Target, a DUF2007 domain-containing protein from Cyanobacteriota (residues unprefixed): METKEKIEFAGLPLAVYREIAAHLRQVEGVEVDLIPQSSPQFDYNQSQIGGLWMSWTLNASSKSRQRVKQILAYYQAKLL

Starting antibody Fv (heavy chain H: and light chain L:, each numbered sequentially): VH: QVQLVQSGAEVKKPGASVKVSCKASGYTYTRDFTNWVRQATGQGLEWMGWMDFNDGFTGYAQKFQGRVTMTRNTSISTAYMELSSLRSEDTAVYYCARFYIIRRGGGTTSVEVWGQGTTVTVSS VL: QSVLTQPPSVSAAPGQKVTISCSGSSSNIGSEPIYWYQQLPGTAPKLLIFSNNKRPSGIPDRFSGSKSGTSATLGITGLQTGDEADYYCGTYLLKPTLSWVFGGGTKLTVL

Predicted structure:
């Protein structure tokens, strides 16, 4: 059974979320979707993207999970 | 303001192990990404590895693979670095540097914080 | 060996300007954001510049950063005696595995 995981970083622009998604999609066994804001008409204090949905397929391995951790840590280190 | 407090100075003999602690205080946080960096006297900064504080997943620099172990105790917000088979070349100040997201009121903030350093002296 | 290279020392008089270089390669400076750290004597490093040229809150604008090709530069204007410190460039590399790499450091002396 696949489970989805929400990945959320503070205040990132759409372009950065697309970059993160591109890196994650290169990992074997990982699927990613952007999460649109659930209320686009009004929430001026939130980003236009609510985060990423990430899910694991049957191809996922322990190396795949390690690589995802590296990608997420890399982008967290670059957030300021 | 988040603060990291490291354990006190250690003097060790060659072949022993040392375990340095790094306790975070001041805030509730998520996605804590803990790094350890060392610096020998008069030398530059040398990264040793990283740990995802929440689940304990680690990545070690190749130089330290097999000698370093990074762990944590989440209930007291404390990260640990243990270096085994100590040599005189391991004499250094050991820093933790933690990258994490904190929640404050209705907002989320990303931060990079360093501990004060722990001097480890390895001498016979 | 992917090593960030800095001059070992630089110096200038109070009130003057100094630059500190950081030389690398296409695999690090050429492809990654560059960070600068100040380390005052006896203290932990402190972030001065992130993402090549941005300052954290509380860092005065006399500290600046730039990057061109495979080289990055920290600029400091209006030098003060309190600026005497070691300065490190650094970056995060994602390939082949995640790593955090630093330059060898530059000692700034204000004469």
């Amino acid at each position: 059974m696949e489970t989805k995981e929400k990945i959320e970083f503070a205040g990132l622009p759409l372009a950065v979320y697309r970059e993160i998604a591109a890196h994650l999609r290169q990992v074997e066994g990982v699927e990613v979707d952007l999460i649109p804001q659930s209320s686009p008409q009004f929430d001026y204090n939130q980003s236009q993207i609510g985060g990423l949905w990430m899910s694991w397929t049957l191809n996922a391995s322990s190396k795949s999970r390690q690589r995802v951790k590296q990608i997420l840590a890399y982008y967290q280190a670059k957030l300021l | 303001q988040v603060q990291l407090v490291q354990s006190g100075a250690e003097v060790k003999k060659p072949g022993a192990s040392v375990k340095v602690s790094c306790k975070a205080s001041g805030y509730t946080y998520t996605r804590d990404f803990t790094n350890w960096v060392r610096q020998a006297t008069g030398q530059g900064l040398e990264w040793m590895g990283w740990m995802d504080f929440n689940d304990g997943f680690t990545g070690y620099a190749q130089k330290f693979q097999g000698r370093v172990t990074m762990t944590r105790n989440t209930s007291i917000s404390t990260a640990y670095m243990e270096l085994s088979s100590l040599r005189s070349e391991d004499t250094a100040v050991y820093y933790c540097a933690r990258f994490y997201i904190i929640r404050r009121g209705g907002g989320t903030t990303s931060v990079e914080v360093w501990g004060q350093g722990t001097t480890v002296t390895v001498s016979s | 060996q992917s090593v960030l290279t800095q001059p070992p020392s630089v110096s200038a008089a109070p009130g003057q300007k100094v630059t500190i270089s950081c030389s690398g390669s296409s695999s690090n400076i050429g492809s990654e954001p560059i960070y600068w750290y100040q380390q005052l004597p006896g203290t932990a490093p402190k972030l001065l510049i992130f993402s090549n040229n941005k300052r954290p809150s509380g860092i005065p604008d006399r500290f600046s950063g730039s990057k061109s090709g495979t080289s990055a530069t920290l600029g400091i204007t209006g030098l003060q005696t309190g600026d005497e410190a070691d300065y490190y460039c650094g970056t995060y590399l994602l390939k082949p595995t995640l790593s955090w790499v630093f330059g060898g450091g530059t000692k700034l002396t204000v004469l």

All structures, and all verdicts on whether binding improves, weakens or holds, are computed rather than measured.

## Trial 1

Problem. The substitution is L to Q at position L:94, in CDR-L3. The leucine rests against the target's helical residues H23, R67, Q70, I71 and Y74, and its backbone hydrogen-bonds to R67. How does the variant compare with its parent, the best design so far?

Solution. It is far inferior by the score, and the parent stays. No reliable binding pose emerges. A polar amide is probably a poor replacement for a hydrocarbon side chain surrounded by so much target surface.

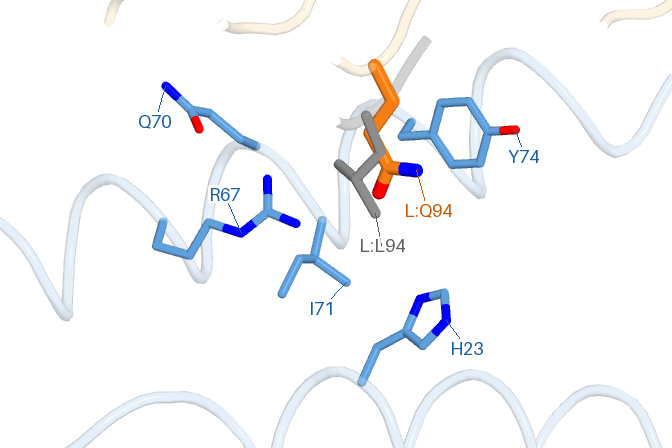
L to Q at position L:94 beside H23, R67, Q70, I71 and Y74, with the old side chain gray, the new one orange and target residues blue. Here and below, any dashes link polar atoms that lie close in one sampled model; the description keeps to bonds found in a majority of the models.

## Trial 2

Problem. D to Q at position H:55, in CDR-H2, comes with L to Y at position L:94. The aspartate forms a salt bridge with K69, while the leucine sits by I71 and Y74. What does the pair do?

Solution. By the score, the variant is far inferior and is dropped. The model cannot place it with confidence. Losing the charge, crowding the leucine's site with a ring, or both could be responsible.

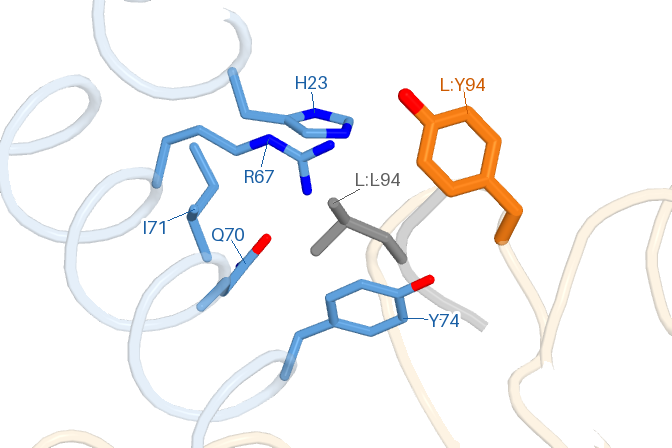
L to Y at position L:94, overlaid on the parent's pose, with H23, R67, Q70, I71 and Y74.

## Trial 3

Problem. F to S at position H:33 accompanies Y to L at position L:35, each in its chain's first CDR. The phenylalanine lies against A73 and Q76, and the tyrosine grazes A77 and K78. What follows?

Solution. The score is about level, so the parent is kept. H:S33 only brushes A73 and Q76, and L:L35 just reaches L80. H:W50 now meets A73 and may partly fill in for the missing ring, although the two substitutions could also offset each other.

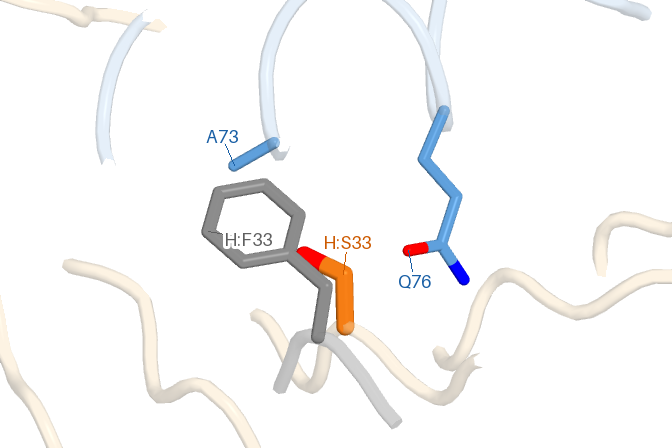
F to S at position H:33, with A73 and Q76.

## Trial 4

Problem. In CDR-H3, T to L at position H:108 replaces a residue touching A10 in a target loop. How does leucine fare?

Solution. This variant is superior by the score and becomes the parent. H:L108 contacts both E8 and A10, and L:Y35 gains a hydrogen bond to the backbone of K78. The longer nonpolar side chain probably covers the loop more fully.

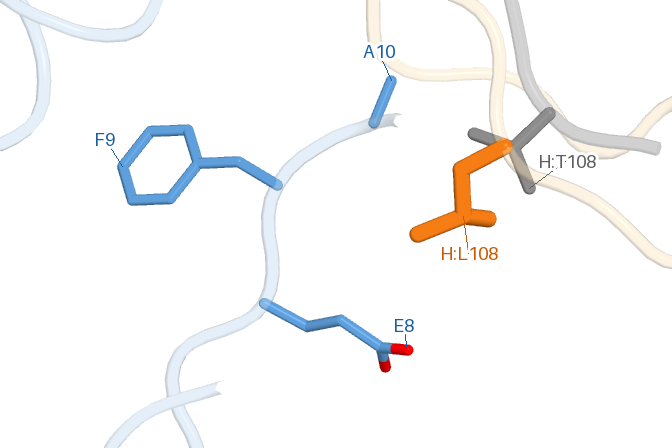
T to L at position H:108, with E8, F9 and A10.

## Trial 5

Problem. Y to I at position H:100, also in CDR-H3, changes a residue in glancing contact with Q76. What is the effect?

Solution. Isoleucine is superior by the score and is carried forward. It too only grazes Q76, so its own contacts do not explain the gain. A new salt bridge between H:R103 and E8 suggests that CDR-H3 may settle differently.

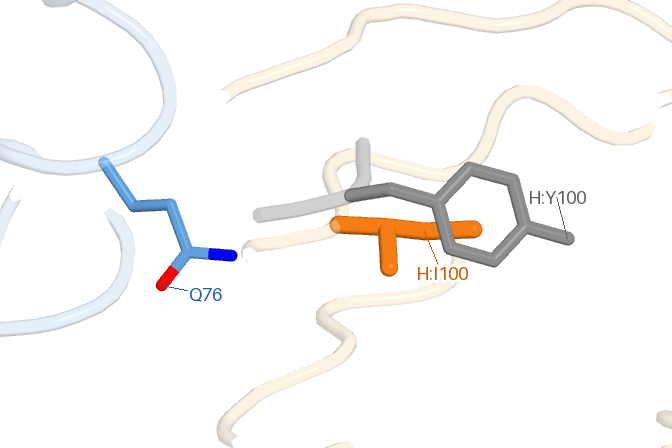
Y to I at position H:100, with Q76.

## Trial 6

Problem. Next door comes I to V at position H:101, where the isoleucine presses against F9 and Q76. How do the two compare?

Solution. Valine is inferior by the score, so isoleucine remains. H:V101 keeps Q76 but loses F9, and H:S110 parts from L80. With one carbon fewer, the side chain appears too short to reach the aromatic ring.

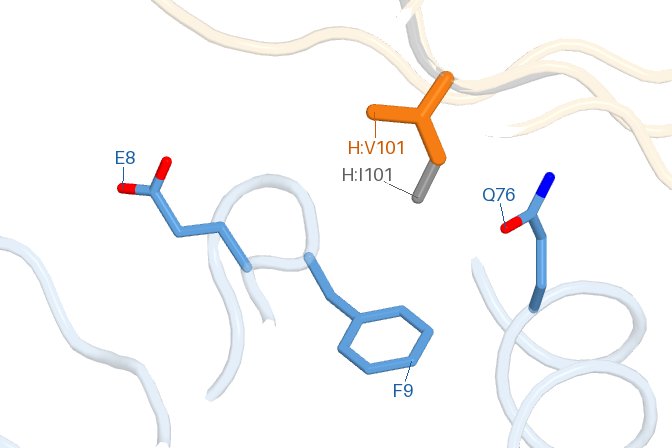
I to V at position H:101, with E8, F9 and Q76.

## Trial 7

Problem. In CDR-L1, E to V at position L:32 replaces a glutamate that lies against Y74 and hydrogen-bonds to it. What happens?

Solution. The result is far inferior by the score and is discarded. It has no dependable pose. Valine is shorter and its side chain cannot hydrogen-bond, so a lost hold on Y74 is the likely cause.

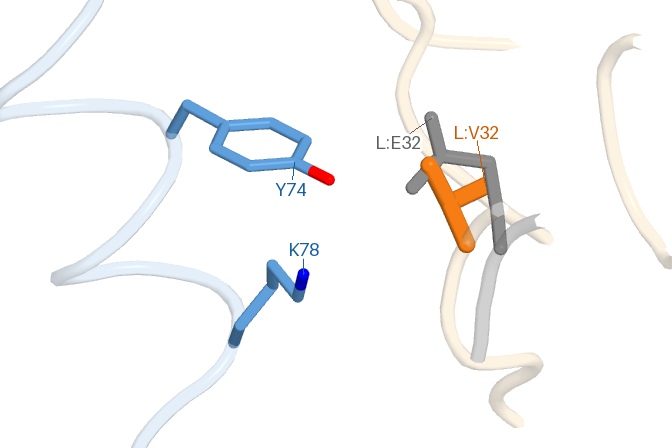
E to V at position L:32, overlaid on the parent's pose, with Y74 and K78.

## Trial 8

Problem. The substitution is L to E at position L:94. In the current parent, this leucine touches R67, Q70, I71 and Y74, with its backbone bonded to R67. How does glutamate do?

Solution. Far inferior by the score, it leaves the parent in place. No convincing complex is predicted. Despite the positive R67 nearby, stripping water from a carboxylate probably costs too much in this site.

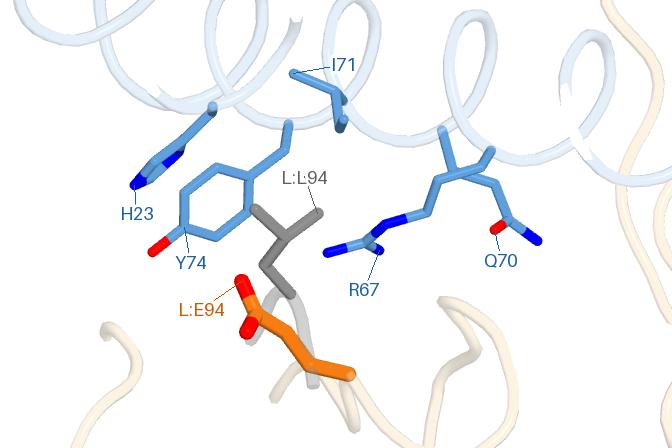
L to E at position L:94, with H23, R67, Q70, I71 and Y74.

## Trial 9

Problem. F to D at position H:57, in CDR-H2, is paired with L to I at position L:98, in CDR-L3. The phenylalanine leans on R65 and K69, and the leucine on Q70 and Y74. Where does the variant stand?

Solution. It is far inferior by the score and is set aside, its pose uncertain. Aspartate may give up useful packing along the basic side chains, or isoleucine's earlier branch may fit poorly against Y74. The trial cannot separate these possibilities.

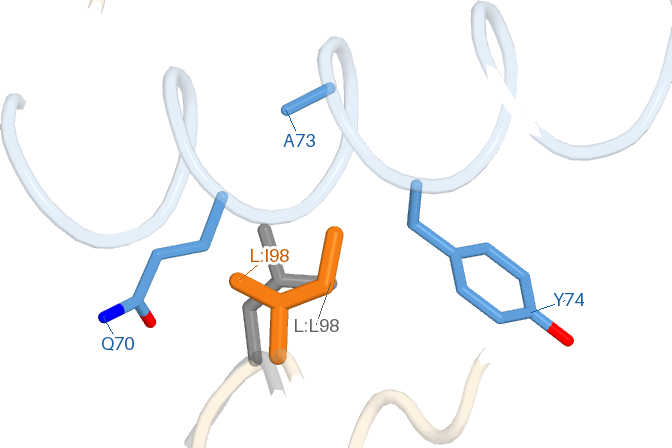
L to I at position L:98, with Q70, A73 and Y74.

## Trial 10

Problem. F to E at position H:99, in CDR-H3, joins F to Y at position L:50, in the framework. H:F99 covers A77 and hydrogen-bonds through its backbone to Q76, while L:F50 contacts L80. What results?

Solution. The parent stays, as the pair is far inferior by the score. There is no trustworthy pose to inspect. Placing a charge against nonpolar A77 is a plausible cause, but the added hydroxyl near L80 may also matter.

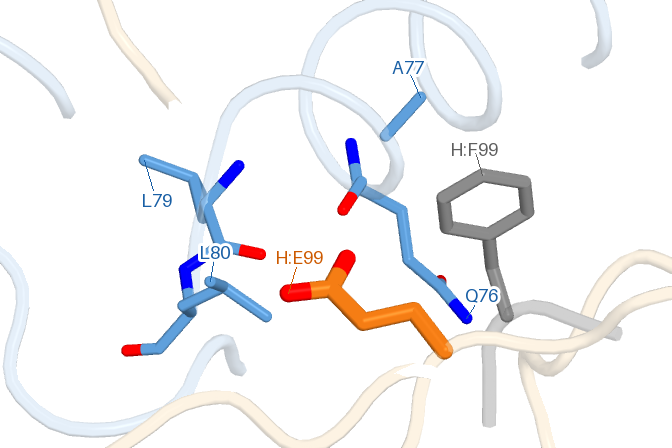
F to E at position H:99, overlaid on the parent's pose, with Q76, A77, L79 and L80.

## Trial 11

Problem. L to I at position L:94 alters the leucine that contacts R67, Q70, I71 and Y74. How does its isomer compare?

Solution. The two are roughly equal by the score, and leucine is retained. L:I94 keeps the backbone bond to R67 and touches H23, R67, Q70 and Y74, though no longer I71. Given the results with glutamine and glutamate, the site seems to need an aliphatic side chain of this size more than a particular branching pattern.

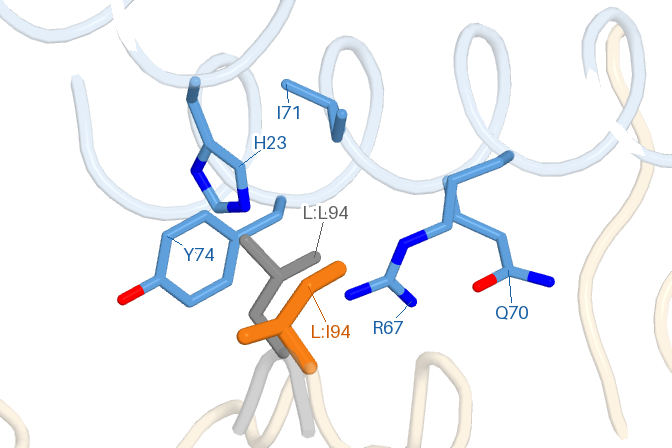
L to I at position L:94, with H23, R67, Q70, I71 and Y74.

## Trial 12

Problem. CDR-H1 receives R to T at position H:31. The arginine hydrogen-bonds to the backbone of E8, lies against Q76, and bonds to Q76 through both side chain and backbone. What is the outcome?

Solution. By the score, threonine is inferior and is not adopted. It makes no lasting target contact. Also lost are the H:T58 backbone bond to Q66, the H:R103 salt bridge to E8 and the H:S110 contact with L80. Arginine's length and hydrogen-bond donors probably let it hold the target's loop and helix at once.

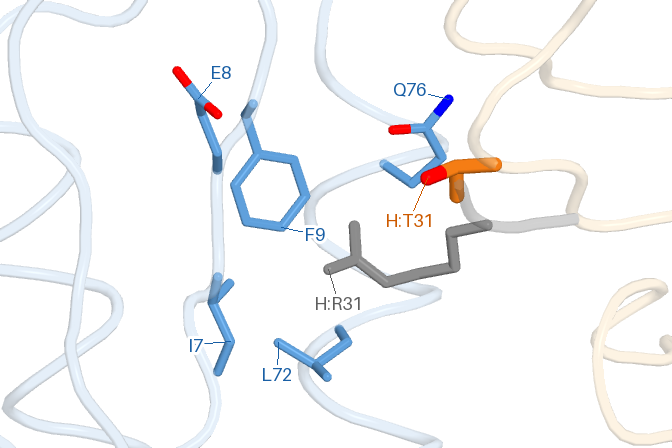
R to T at position H:31, with I7, E8, F9, L72 and Q76.

## Trial 13

Problem. D to E at position H:55 changes a CDR-H2 aspartate that forms a salt bridge with K69. What does the extra methylene do?

Solution. It gives a new parent, superior by the score. H:E55 keeps the salt bridge and also lies along K69. Elsewhere, H:W50 gains contact with Q66 and the L:L98 backbone bonds to Q70, while H:S110 leaves L80. The longer acid may reach the lysine more comfortably.

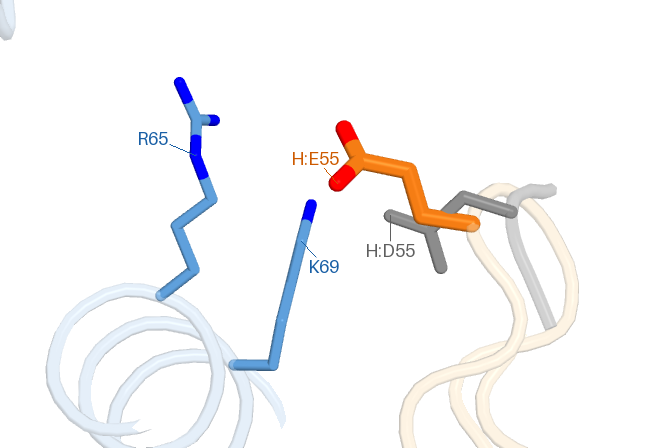
D to E at position H:55, with R65 and K69.

## Trial 14

Problem. F to I at position H:57 and T to L at position H:58 change neighbours in CDR-H2. The phenylalanine touches R65, Q66 and K69, and the threonine's backbone hydrogen-bonds to Q66. How does the combination fare?

Solution. It is superior by the score, and both substitutions are kept. The new residues make the same contacts as the old, while H:E55 stops packing against K69 but retains its salt bridge. These contacts do not account for the gain, and neither substitution can be credited alone.

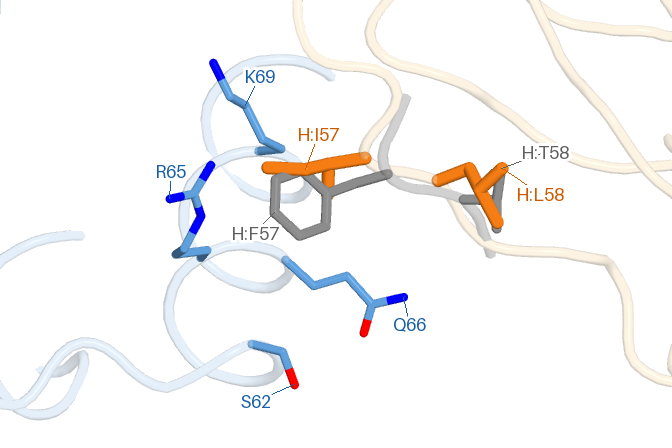
F to I at position H:57 and T to L at position H:58, with S62, R65, Q66 and K69.

## Trial 15

Problem. E to M at position H:112, in CDR-H3, replaces a glutamate that only skims L80. What is the effect?

Solution. The score hardly moves, and the parent is unchanged. H:M112 and H:S110 both settle against L80, L:Y35 meets A77, and L:S51 hydrogen-bonds to the backbone of K78. The extra contacts bring no clear predicted benefit, perhaps because the end of the target chain is mobile.

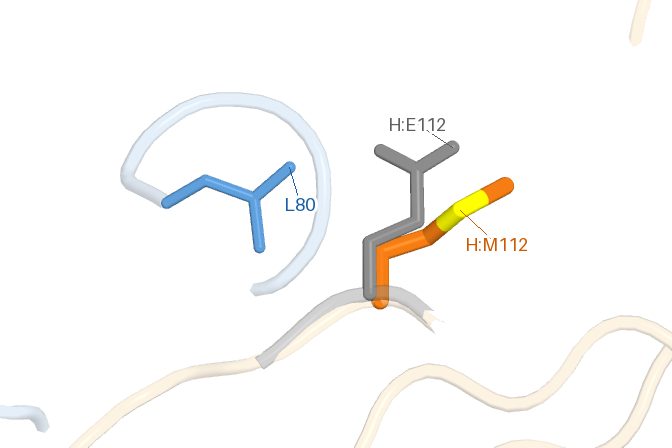
E to M at position H:112, with L80.

## Trial 16

Problem. F to I at position H:33 changes a CDR-H1 ring that now spans K69, L72, A73 and Q76. How does isoleucine compare?

Solution. It is inferior by the score, so phenylalanine stays. H:I33 reaches only A73. H:R31 now packs against Q76 but loses its F9 contact and its side-chain bonds to E8 and Q76, and sits near the similarly charged K69. The ring may help position this arginine in the present parent. Serine was tolerated in trial 3, alongside another substitution and in an earlier parent, so the ring's value may depend on context.

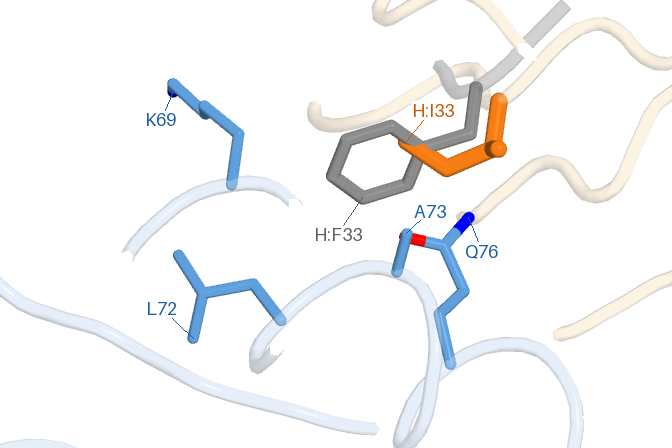
F to I at position H:33, with K69, L72, A73 and Q76.

## What the target wants

The best design comes from trial 14 and is far superior to the start by the score. It carries H:E55, H:I57, H:L58, H:I100 and H:L108, and its interface is confidently predicted.

Final sequence: VH: QVQLVQSGAEVKKPGASVKVSCKASGYTYTRDFTNWVRQATGQGLEWMGWMDFNEGILGYAQKFQGRVTMTRNTSISTAYMELSSLRSEDTAVYYCARFIIIRRGGGLTSVEVWGQGTTVTVSS VL: QSVLTQPPSVSAAPGQKVTISCSGSSSNIGSEPIYWYQQLPGTAPKLLIFSNNKRPSGIPDRFSGSKSGTSATLGITGLQTGDEADYYCGTYLLKPTLSWVFGGGTKLTVL

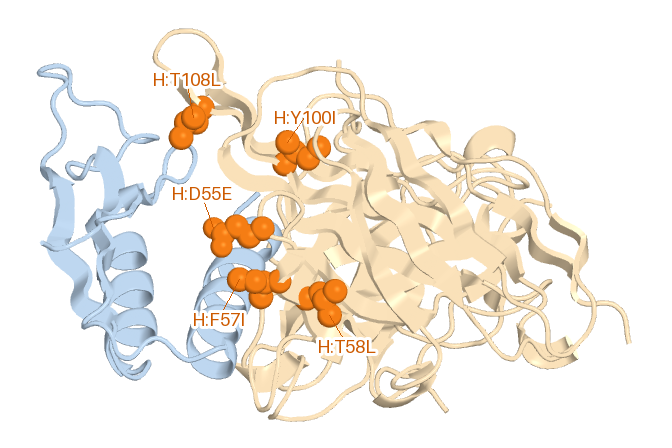
The final complex, with the target pale blue, the binder pale orange and side chains that differ from the start as orange spheres.

The predictions favor a binder that follows the target's helical stretch from R65 to K78. Around Y74, they prefer leucine or isoleucine at L:94 and a hydrogen-bonding glutamate at L:32. Around K69, they favor the acids H:D52 and H:E55, with H:I57 and H:L58 as a pair and phenylalanine at H:33. H:F99, L:L98 and L:F50 supply nonpolar packing against A77, Y74 and L80 respectively, though each was changed only in combination.

At the E8 to A10 loop, the predictions reward reach: arginine at H:31, isoleucine at H:101 and leucine at H:108. H:R103 pairs with E8, perhaps helped indirectly by H:I100.

They disfavor glutamine or glutamate at L:94, valine at L:32, isoleucine at H:33, and shorter side chains at H:31 or H:101. Extra packing on L80 from H:112 offers no clear gain in predicted binding.